The starting design is a nanobody of 118 residues, set against a DUF5076 domain-containing protein from Caulobacter.

Target sequence: MKEQPIPDAAERDPAAMELARIWVAEHGLHCALRIGAYDETPIDEARAWGMMLADLLRHLGRGLSDYYRRDPVEVVDVLLEAIRDELATPSSPVEGGLVRTREDDQDLAHPKAH

Starting nanobody: QVQLQESGGGLVQAGGSLRLSCAGSGRMSDIHFMAWFRQAPGKEREFVSSIAWNGSGTVYRDSVKGRFTIARDNAANAVYLQMNSLKPEDTAVYYCAAVNIYTRKMYWGQGTQVTVSS

Predicted starting complex, target first:
Amino acid sequence: MKEQPIPDAAERDPAAMELARIWVAEHGLHCALRIGAYDETPIDEARAWGMMLADLLRHLGRGLSDYYRRDPVEVVDVLLEAIRDELATPSSPVEGGLVRTREDDQDLAHPKAH
Amino acid sequence: QVQLQESGGGLVQAGGSLRLSCAGSGRMSDIHFMAWFRQAPGKEREFVSSIAWNGSGTVYRDSVKGRFTIARDNAANAVYLQMNSLKPEDTAVYYCAAVNIYTRKMYWGQGTQVTVSS
Repeated sequence: MKEQPIPDAAERDPAAMELARIWVAEHGLHCALRIGAYDETPIDEARAWGMMLADLLRHLGRGLSDYYRRDPVEVVDVLLEAIRDELATPSSPVEGGLVRTREDDQDLAHPKAH
Repeated sequence: QVQLQESGGGLVQAGGSLRLSCAGSGRMSDIHFMAWFRQAPGKEREFVSSIAWNGSGTVYRDSVKGRFTIARDNAANAVYLQMNSLKPEDTAVYYCAAVNIYTRKMYWGQGTQVTVSS
């Protein structure tokens, strides 16, 4: 079993933060997700995750289009349609571990912006 | 690296309208959301509205829904807040904010005063 390598940018950046571990295991998708990274901001974390997932989708679209020699716009459109259909009528339950990283005991001296 | 400048505040009677503007400069390509916040004297700053910089997704505080409209003009690096049916409780300093979701860095303008007389 082999995990994906850490991206070079994440190894170079001491402030890098891992957002998710996503594994196919035991016939399902299993995730460990970093929740709470926006606690010190007034930003709705769900909206931020939505934007980050859109960036992930574009990365995936480029990877797929390069590998299969397809139009990246077409690939992203296929991905979006599949996501929409699956959310409307899920073919499998949400299973596996959802792991939150809590920072409850860290001294978060984070003044709000004024 | 991002600078924001608000304008359009002022004094208006209840029921009136104002349009706030926020002009951005610098590395606007790093920005994912633009937002308006407000702070009344003696109160904490509160979210008013936000818009995705490269899309039409908008969010409004419940108390301003139907009265306020946020809009963007990416060619001008600007965001606007059209405020209609103003009430005295809307009186506050209004702040423009820009945010990068990866660094979680918030950029703030200096604020513009909105005063709604009864």

Residues are numbered sequentially along each chain, without an antibody numbering scheme. Every structure and binding outcome here comes from computer prediction, and none has been measured.

The nanobody sits across a helical stretch of the target and the loops beside it. On the helical side, its CDR1 residues His32 and Phe33 lie against the target's Met51, while Phe33 and Val59 of CDR2 meet the target's Arg47.

CDR3 supplies most of the remaining interface. Ile101 rests on the target's Ala48 and Met51 and makes a backbone hydrogen bond to its Tyr38. Tyr102 leans on the target's Met52 and hydrogen-bonds to Asp55. Arg104 lies along the target's Met17, Ala37 and Tyr38. Val99 touches the target's Ile43, and Met106 joins the framework residue Phe37 at the target's Pro42.

Each round tests one or two swaps in the nanobody against the reference, the best design so far, which at first is the starting design.

## Round 1: position 52

What does Ala52→Val do in CDR2? It is predicted to be harmless, with no real gain, so the reference stays.

Alanine only grazes the target's Arg47 and Met51. Valine, with two more methyl groups, reaches Met51 properly, and the nanobody's framework residue Trp108 picks up a contact with the target's Pro42. A nonpolar side chain suits methionine, but these added contacts bring no predicted advantage.

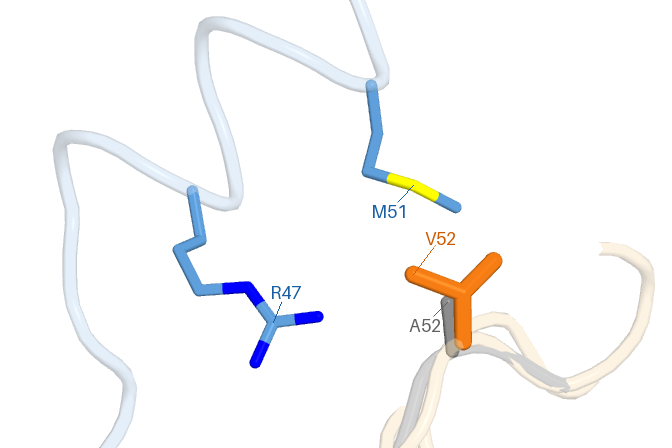
Ala52→Val beside the target's Arg47 and Met51, with the old side chain in gray, the new one in orange and target residues in blue. These views use one predicted model apiece and draw its polar contacts as dashes; the text counts only contacts that most of the models share.

## Round 2: position 59

How does Val59→Gln in CDR2 fare? The predicted effect is neutral, and valine is retained.

Both side chains lie against the target's Arg47, and glutamine's amide adds a hydrogen bond to the target's Asp44. A surface hydrogen bond often just replaces one with water, which may be why this one makes no difference.

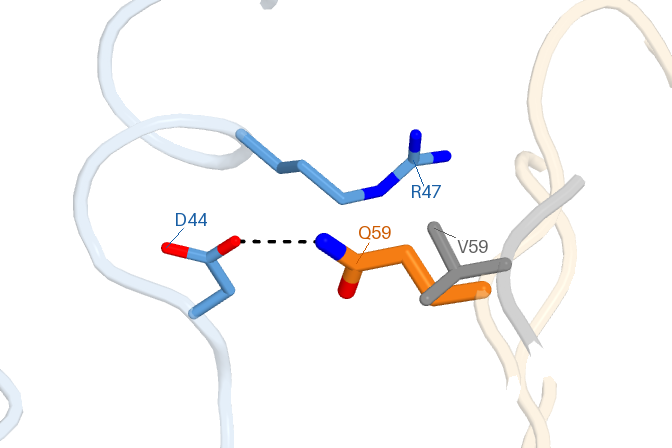
Val59→Gln with the target's Asp44 and Arg47.

## Round 3: positions 57 and 59

What happens when Gly57→Arg and Val59→Ser are made together in CDR2? The pair is predicted to be harmless but no improvement, and neither swap is kept.

Arginine at 57 hardly meets the target's Arg47, just like the glycine it replaces. Serine at 59 gives up most of valine's contact with that same residue. This suggests the Val59 contact is dispensable, although the two swaps could be masking each other.

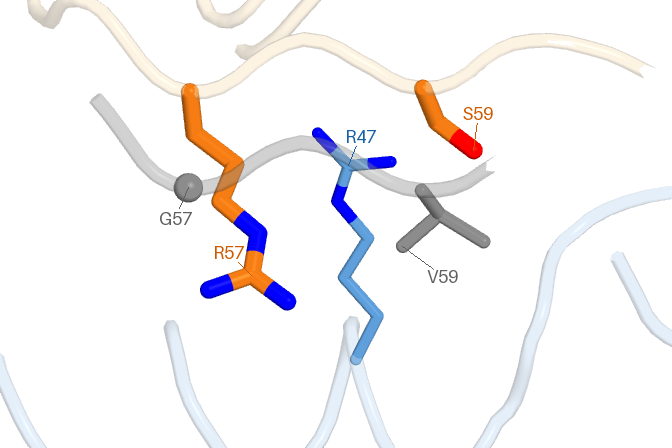
Gly57→Arg and Val59→Ser near the target's Arg47.

## Round 4: position 99

What comes of Val99→Met in CDR3? Predicted binding is essentially unchanged, and the starting design remains the reference.

Valine and methionine both rest on the target's Ile43. The longer, more flexible chain finds no further partner, so one hydrophobic contact appears simply to stand in for another.

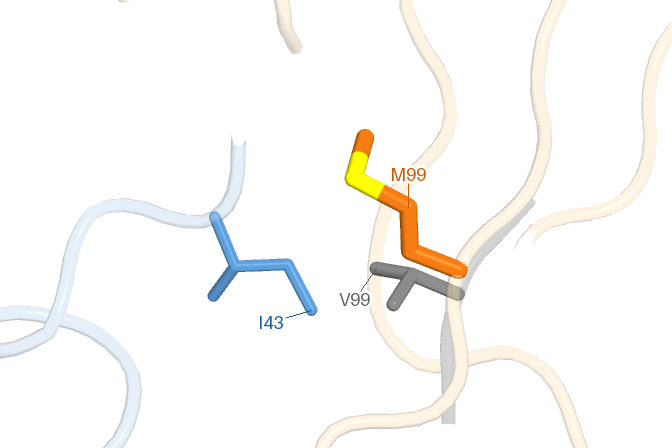
Val99→Met next to the target's Ile43.

## Round 5: position 50

How does the design respond to Ser50→Arg in CDR2? This swap is predicted to be harmful and is dropped.

The small serine sits at the edge of contact with the target's Arg47. With arginine in its place, the prediction settles on no reliable arrangement of the complex, so there are no new contacts to read. Crowding and repulsion between two positive side chains are both plausible causes.

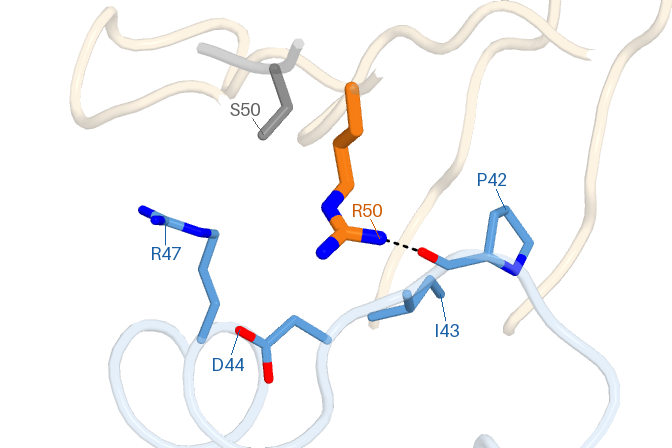
Ser50→Arg with the target's Pro42, Ile43, Asp44 and Arg47.

## Round 6: positions 33 and 52

What follows from Phe33→Pro in CDR1 combined with Ala52→Glu in CDR2? The predicted effect is strongly negative, and both swaps are discarded.

In the reference, Phe33 covers the target's Arg47 and Met51, with Ala52 just brushing them. The variant has no dependable modelled binding position. Proline removes the aromatic ring and constrains the backbone, while glutamate may put a charge too near the nonpolar Met51. Either could be responsible, and this round cannot separate them.

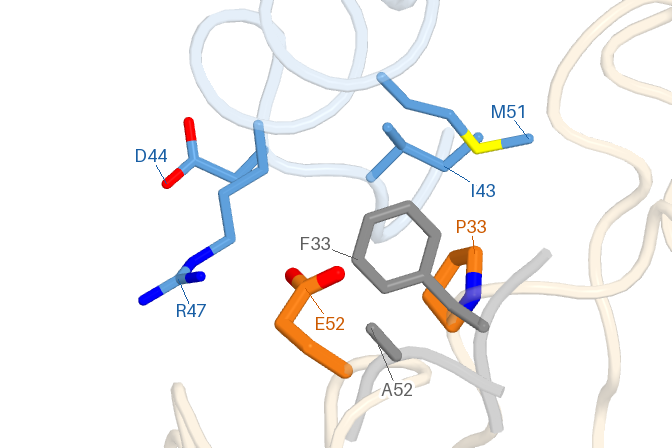
Phe33→Pro and Ala52→Glu with the target's Ile43, Asp44, Arg47 and Met51.

## Round 7: positions 33 and 99

What is the result of Phe33→Glu in CDR1 together with Val99→Phe in CDR3? The combination is predicted to be helpful and becomes the reference.

Where Phe33 simply lies against the target's Arg47, glutamate forms a salt bridge with it and still touches Met51. At 99, the phenylalanine ring extends valine's contact with the target's Ile43 to Tyr38 and Thr41. The nanobody's Trp108 also gains a contact with the target's Pro42. Charge pairing and broader packing are both reasonable explanations, but the gain belongs to the two swaps jointly.

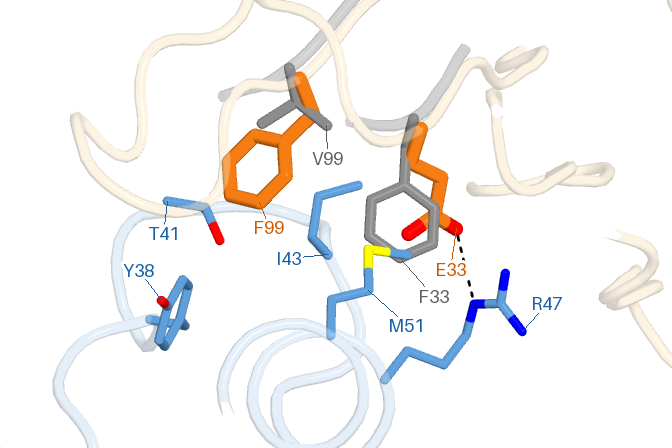
Phe33→Glu and Val99→Phe among the target's Tyr38, Thr41, Ile43, Arg47 and Met51.

## Round 8: position 57

Does Gly57→Ser in CDR2 change anything? Its predicted effect is positive, and Ser57 joins Glu33 and Phe99 in the reference.

Glycine has no side chain and makes only marginal contact with the target's Arg47. Serine forms a hydrogen bond with that arginine, which now has a second polar partner alongside the nanobody's Glu33. The likely benefit is that a small, uncharged residue helps hold the arginine without crowding it.

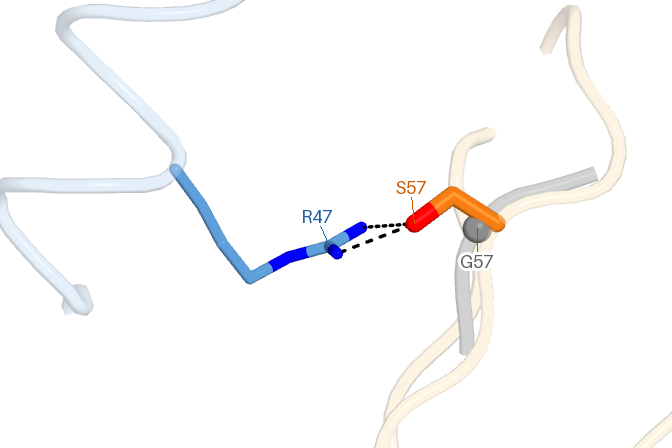
Gly57→Ser beside the target's Arg47.

## Round 9: position 101

Where does Ile101→Leu in CDR3 leave the design? The swap is predicted to be harmful, so isoleucine stays.

In this reference, Ile101 contacts the target's Ala48, Met51 and Met52 and keeps its backbone hydrogen bond to Tyr38. Leucine preserves all of this and even adds packing against Tyr38. Elsewhere, however, the nanobody's Glu33 loses its packing with the target's Met51, and Arg104 loses its packing with the target's Ala37. Leucine branches one carbon farther from the backbone, and that change of shape may unsettle the surrounding fit.

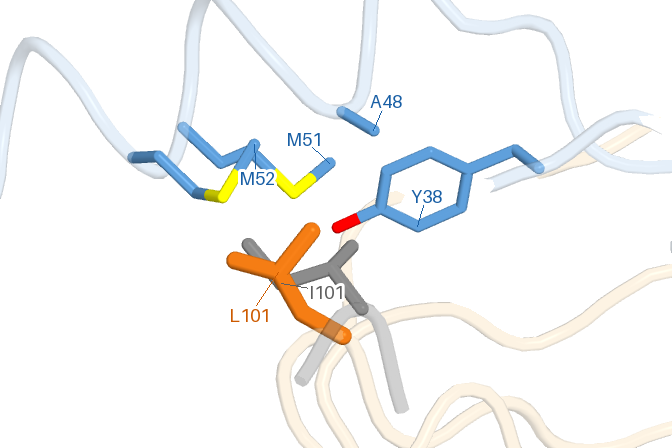
Ile101→Leu with the target's Tyr38, Ala48, Met51 and Met52.

## Round 10: position 54

What effect does Asn54→Arg have in CDR2? The predicted effect is negative, and the reference is unchanged.

Neither asparagine nor arginine makes lasting contact with the target, so the contacts do not explain this result. An influence on loop shape or overall charge is possible but unproven.

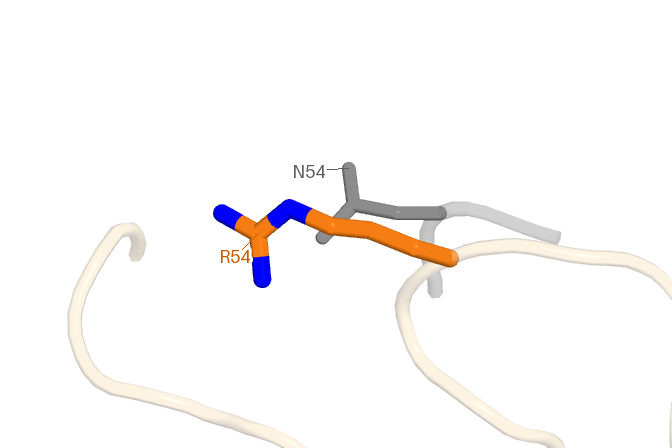
Asn54→Arg, with no target residue near enough to be drawn.

## Round 11: position 99

How does Phe99→Ile in CDR3 compare with the reference? It is predicted to be harmless, though no better, and Phe99 is carried on.

In the current reference, the ring's only steady partner is the target's Ile43, and isoleucine keeps that contact. The nanobody's Ile101 loses touch with the target's Met52 at no evident cost. Taken with round 4, this suggests that position 99 accepts several hydrophobic shapes. It also points indirectly to Glu33 as the more important swap of round 7.

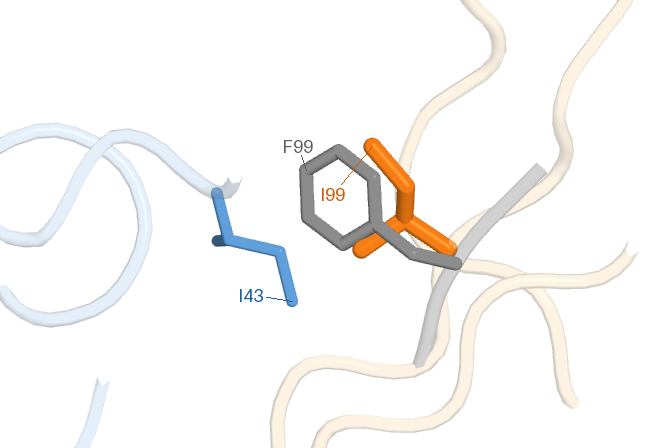
Phe99→Ile next to the target's Ile43.

## Round 12: position 33

What happens with Glu33→Lys in CDR1? The swap is predicted to be very harmful, and glutamate is kept.

Lysine still reaches the target's Met51, but the salt bridge to Arg47 gives way to two positive charges close together. Because the methionine contact survives, the charge reversal is the likeliest cause. The uncharged phenylalanine of the starting design is tolerated here, so the loss probably reflects added repulsion as well as the missing attraction.

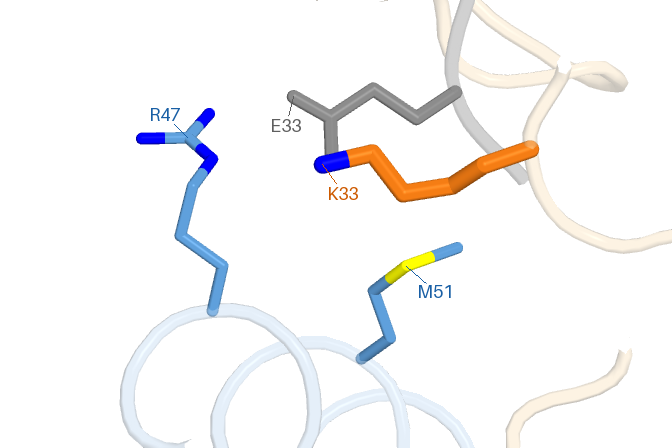
Glu33→Lys with the target's Arg47 and Met51.

## Round 13: position 106

How does Met106→Tyr in CDR3 turn out? It is predicted to be helpful, and the reference now carries Tyr106.

Methionine lies against the target's Pro42 and Ile43, whereas tyrosine covers Thr41 and Pro42. The nanobody's Phe99 also gains a contact with Pro42, which its Phe37 and Trp108 touch too. Aromatic faces pack well against proline rings, so the gain plausibly comes from enclosing this target loop in aromatic side chains.

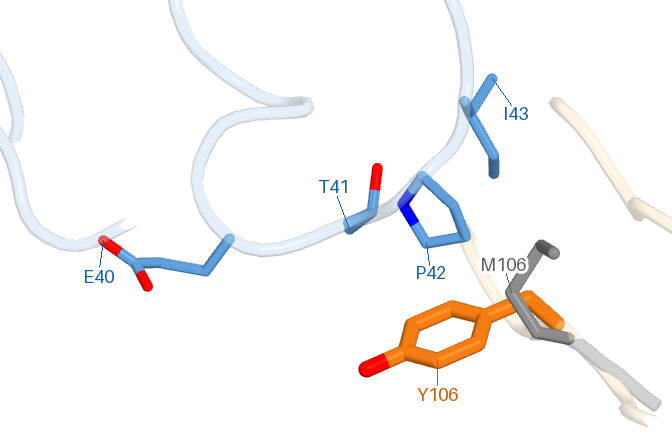
Met106→Tyr along the target's Glu40, Thr41, Pro42 and Ile43.

## Round 14: position 57

What does Ser57→Lys do in CDR2? Here the predicted effect is negative, and serine stays.

The hydrogen bond to the target's Arg47 disappears, and lysine scarcely contacts that residue. Arginine at 57 does no apparent harm in round 3, where it replaces glycine as part of a pair and has no hydrogen bond to lose. The loss of serine's bond therefore fits the evidence better than charge repulsion alone.

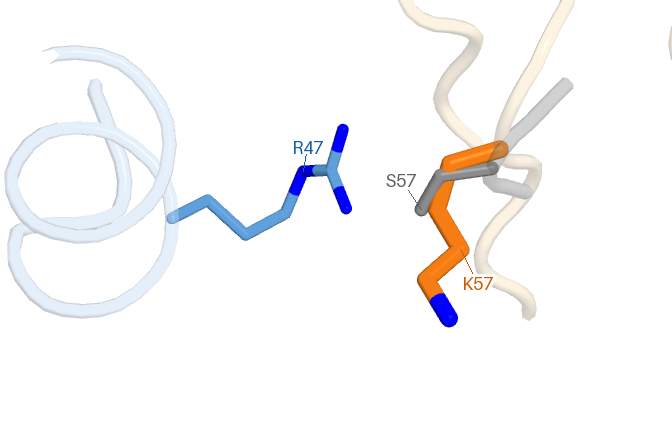
Ser57→Lys near the target's Arg47.

## Round 15: position 104

What comes of Arg104→Gly in CDR3? The predicted effect is strongly negative, and the swap is not adopted.

Arginine stretches along the target's Met17, Ala37 and Tyr38 and hydrogen-bonds to the backbone of Ala37. Glycine makes only faint contact with the target's Tyr38, Thr41 and Ile43. Losing both the packing and the hydrogen bond probably removes an anchor, and glycine may also loosen CDR3.

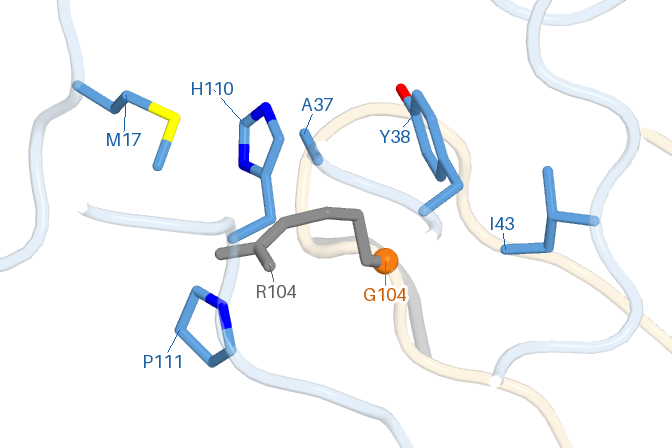
Arg104→Gly with target residues including Met17, Ala37, Tyr38 and Ile43.

## Round 16: position 51

How does Ile51→His in CDR2 fare? It is predicted to make no real difference, so the reference stands.

Isoleucine and histidine alike are only at the fringe of the target's Arg47. No interaction is gained or lost, consistent with a position that contributes little directly to the interface.

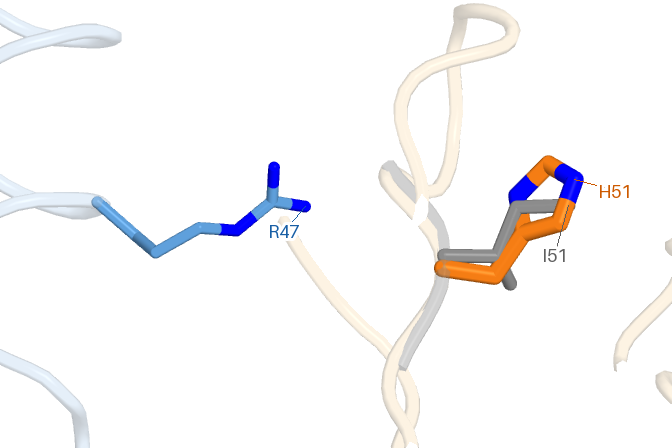
Ile51→His near the target's Arg47.

## The final design

The best design overall is the one from round 13, carrying Phe33→Glu, Gly57→Ser, Val99→Phe and Met106→Tyr. It is predicted to bind far better than the starting nanobody, though confidence in its modelled interface is only moderate.

Final nanobody: QVQLQESGGGLVQAGGSLRLSCAGSGRMSDIHEMAWFRQAPGKEREFVSSIAWNGSSTVYRDSVKGRFTIARDNAANAVYLQMNSLKPEDTAVYYCAAFNIYTRKYYWGQGTQVTVSS

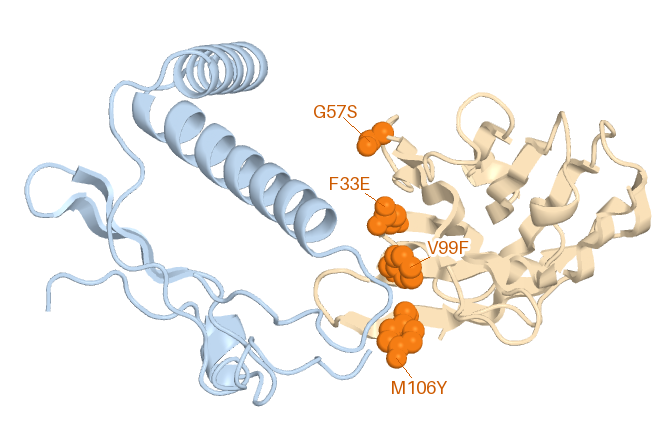
The whole final complex, with the target in pale blue, the nanobody in pale orange and the side chains that differ from the start as orange spheres.

## What this target wants

At the target's Arg47, the predictions favor complementary polar partners: a glutamate at nanobody position 33 for a salt bridge and a serine at 57 for a hydrogen bond. Around the target's loop from Thr41 to Ile43, they favor a tyrosine at 106 and a hydrophobic residue at 99, which need not be aromatic, alongside the framework's Phe37 and Trp108.

The predictions also favor keeping the core of CDR3. Isoleucine at 101 suits the target's Ala48 and Met51 better than leucine, and the long Arg104 appears to anchor the nanobody at the target's Met17, Ala37 and Tyr38. Tyr102 meets the target's Met52 and Asp55 in both the starting and final designs, but it is never varied. Nanobody positions 51 and 59 tolerate the swaps tried, as does 52 with valine.

The changes to avoid, by these predictions, are lysine at 33 or 57, arginine at 50 or 54, and proline at 33 combined with glutamate at 52. Above all, they favor keeping positive charge out of position 33 and not stripping the side chain from 104.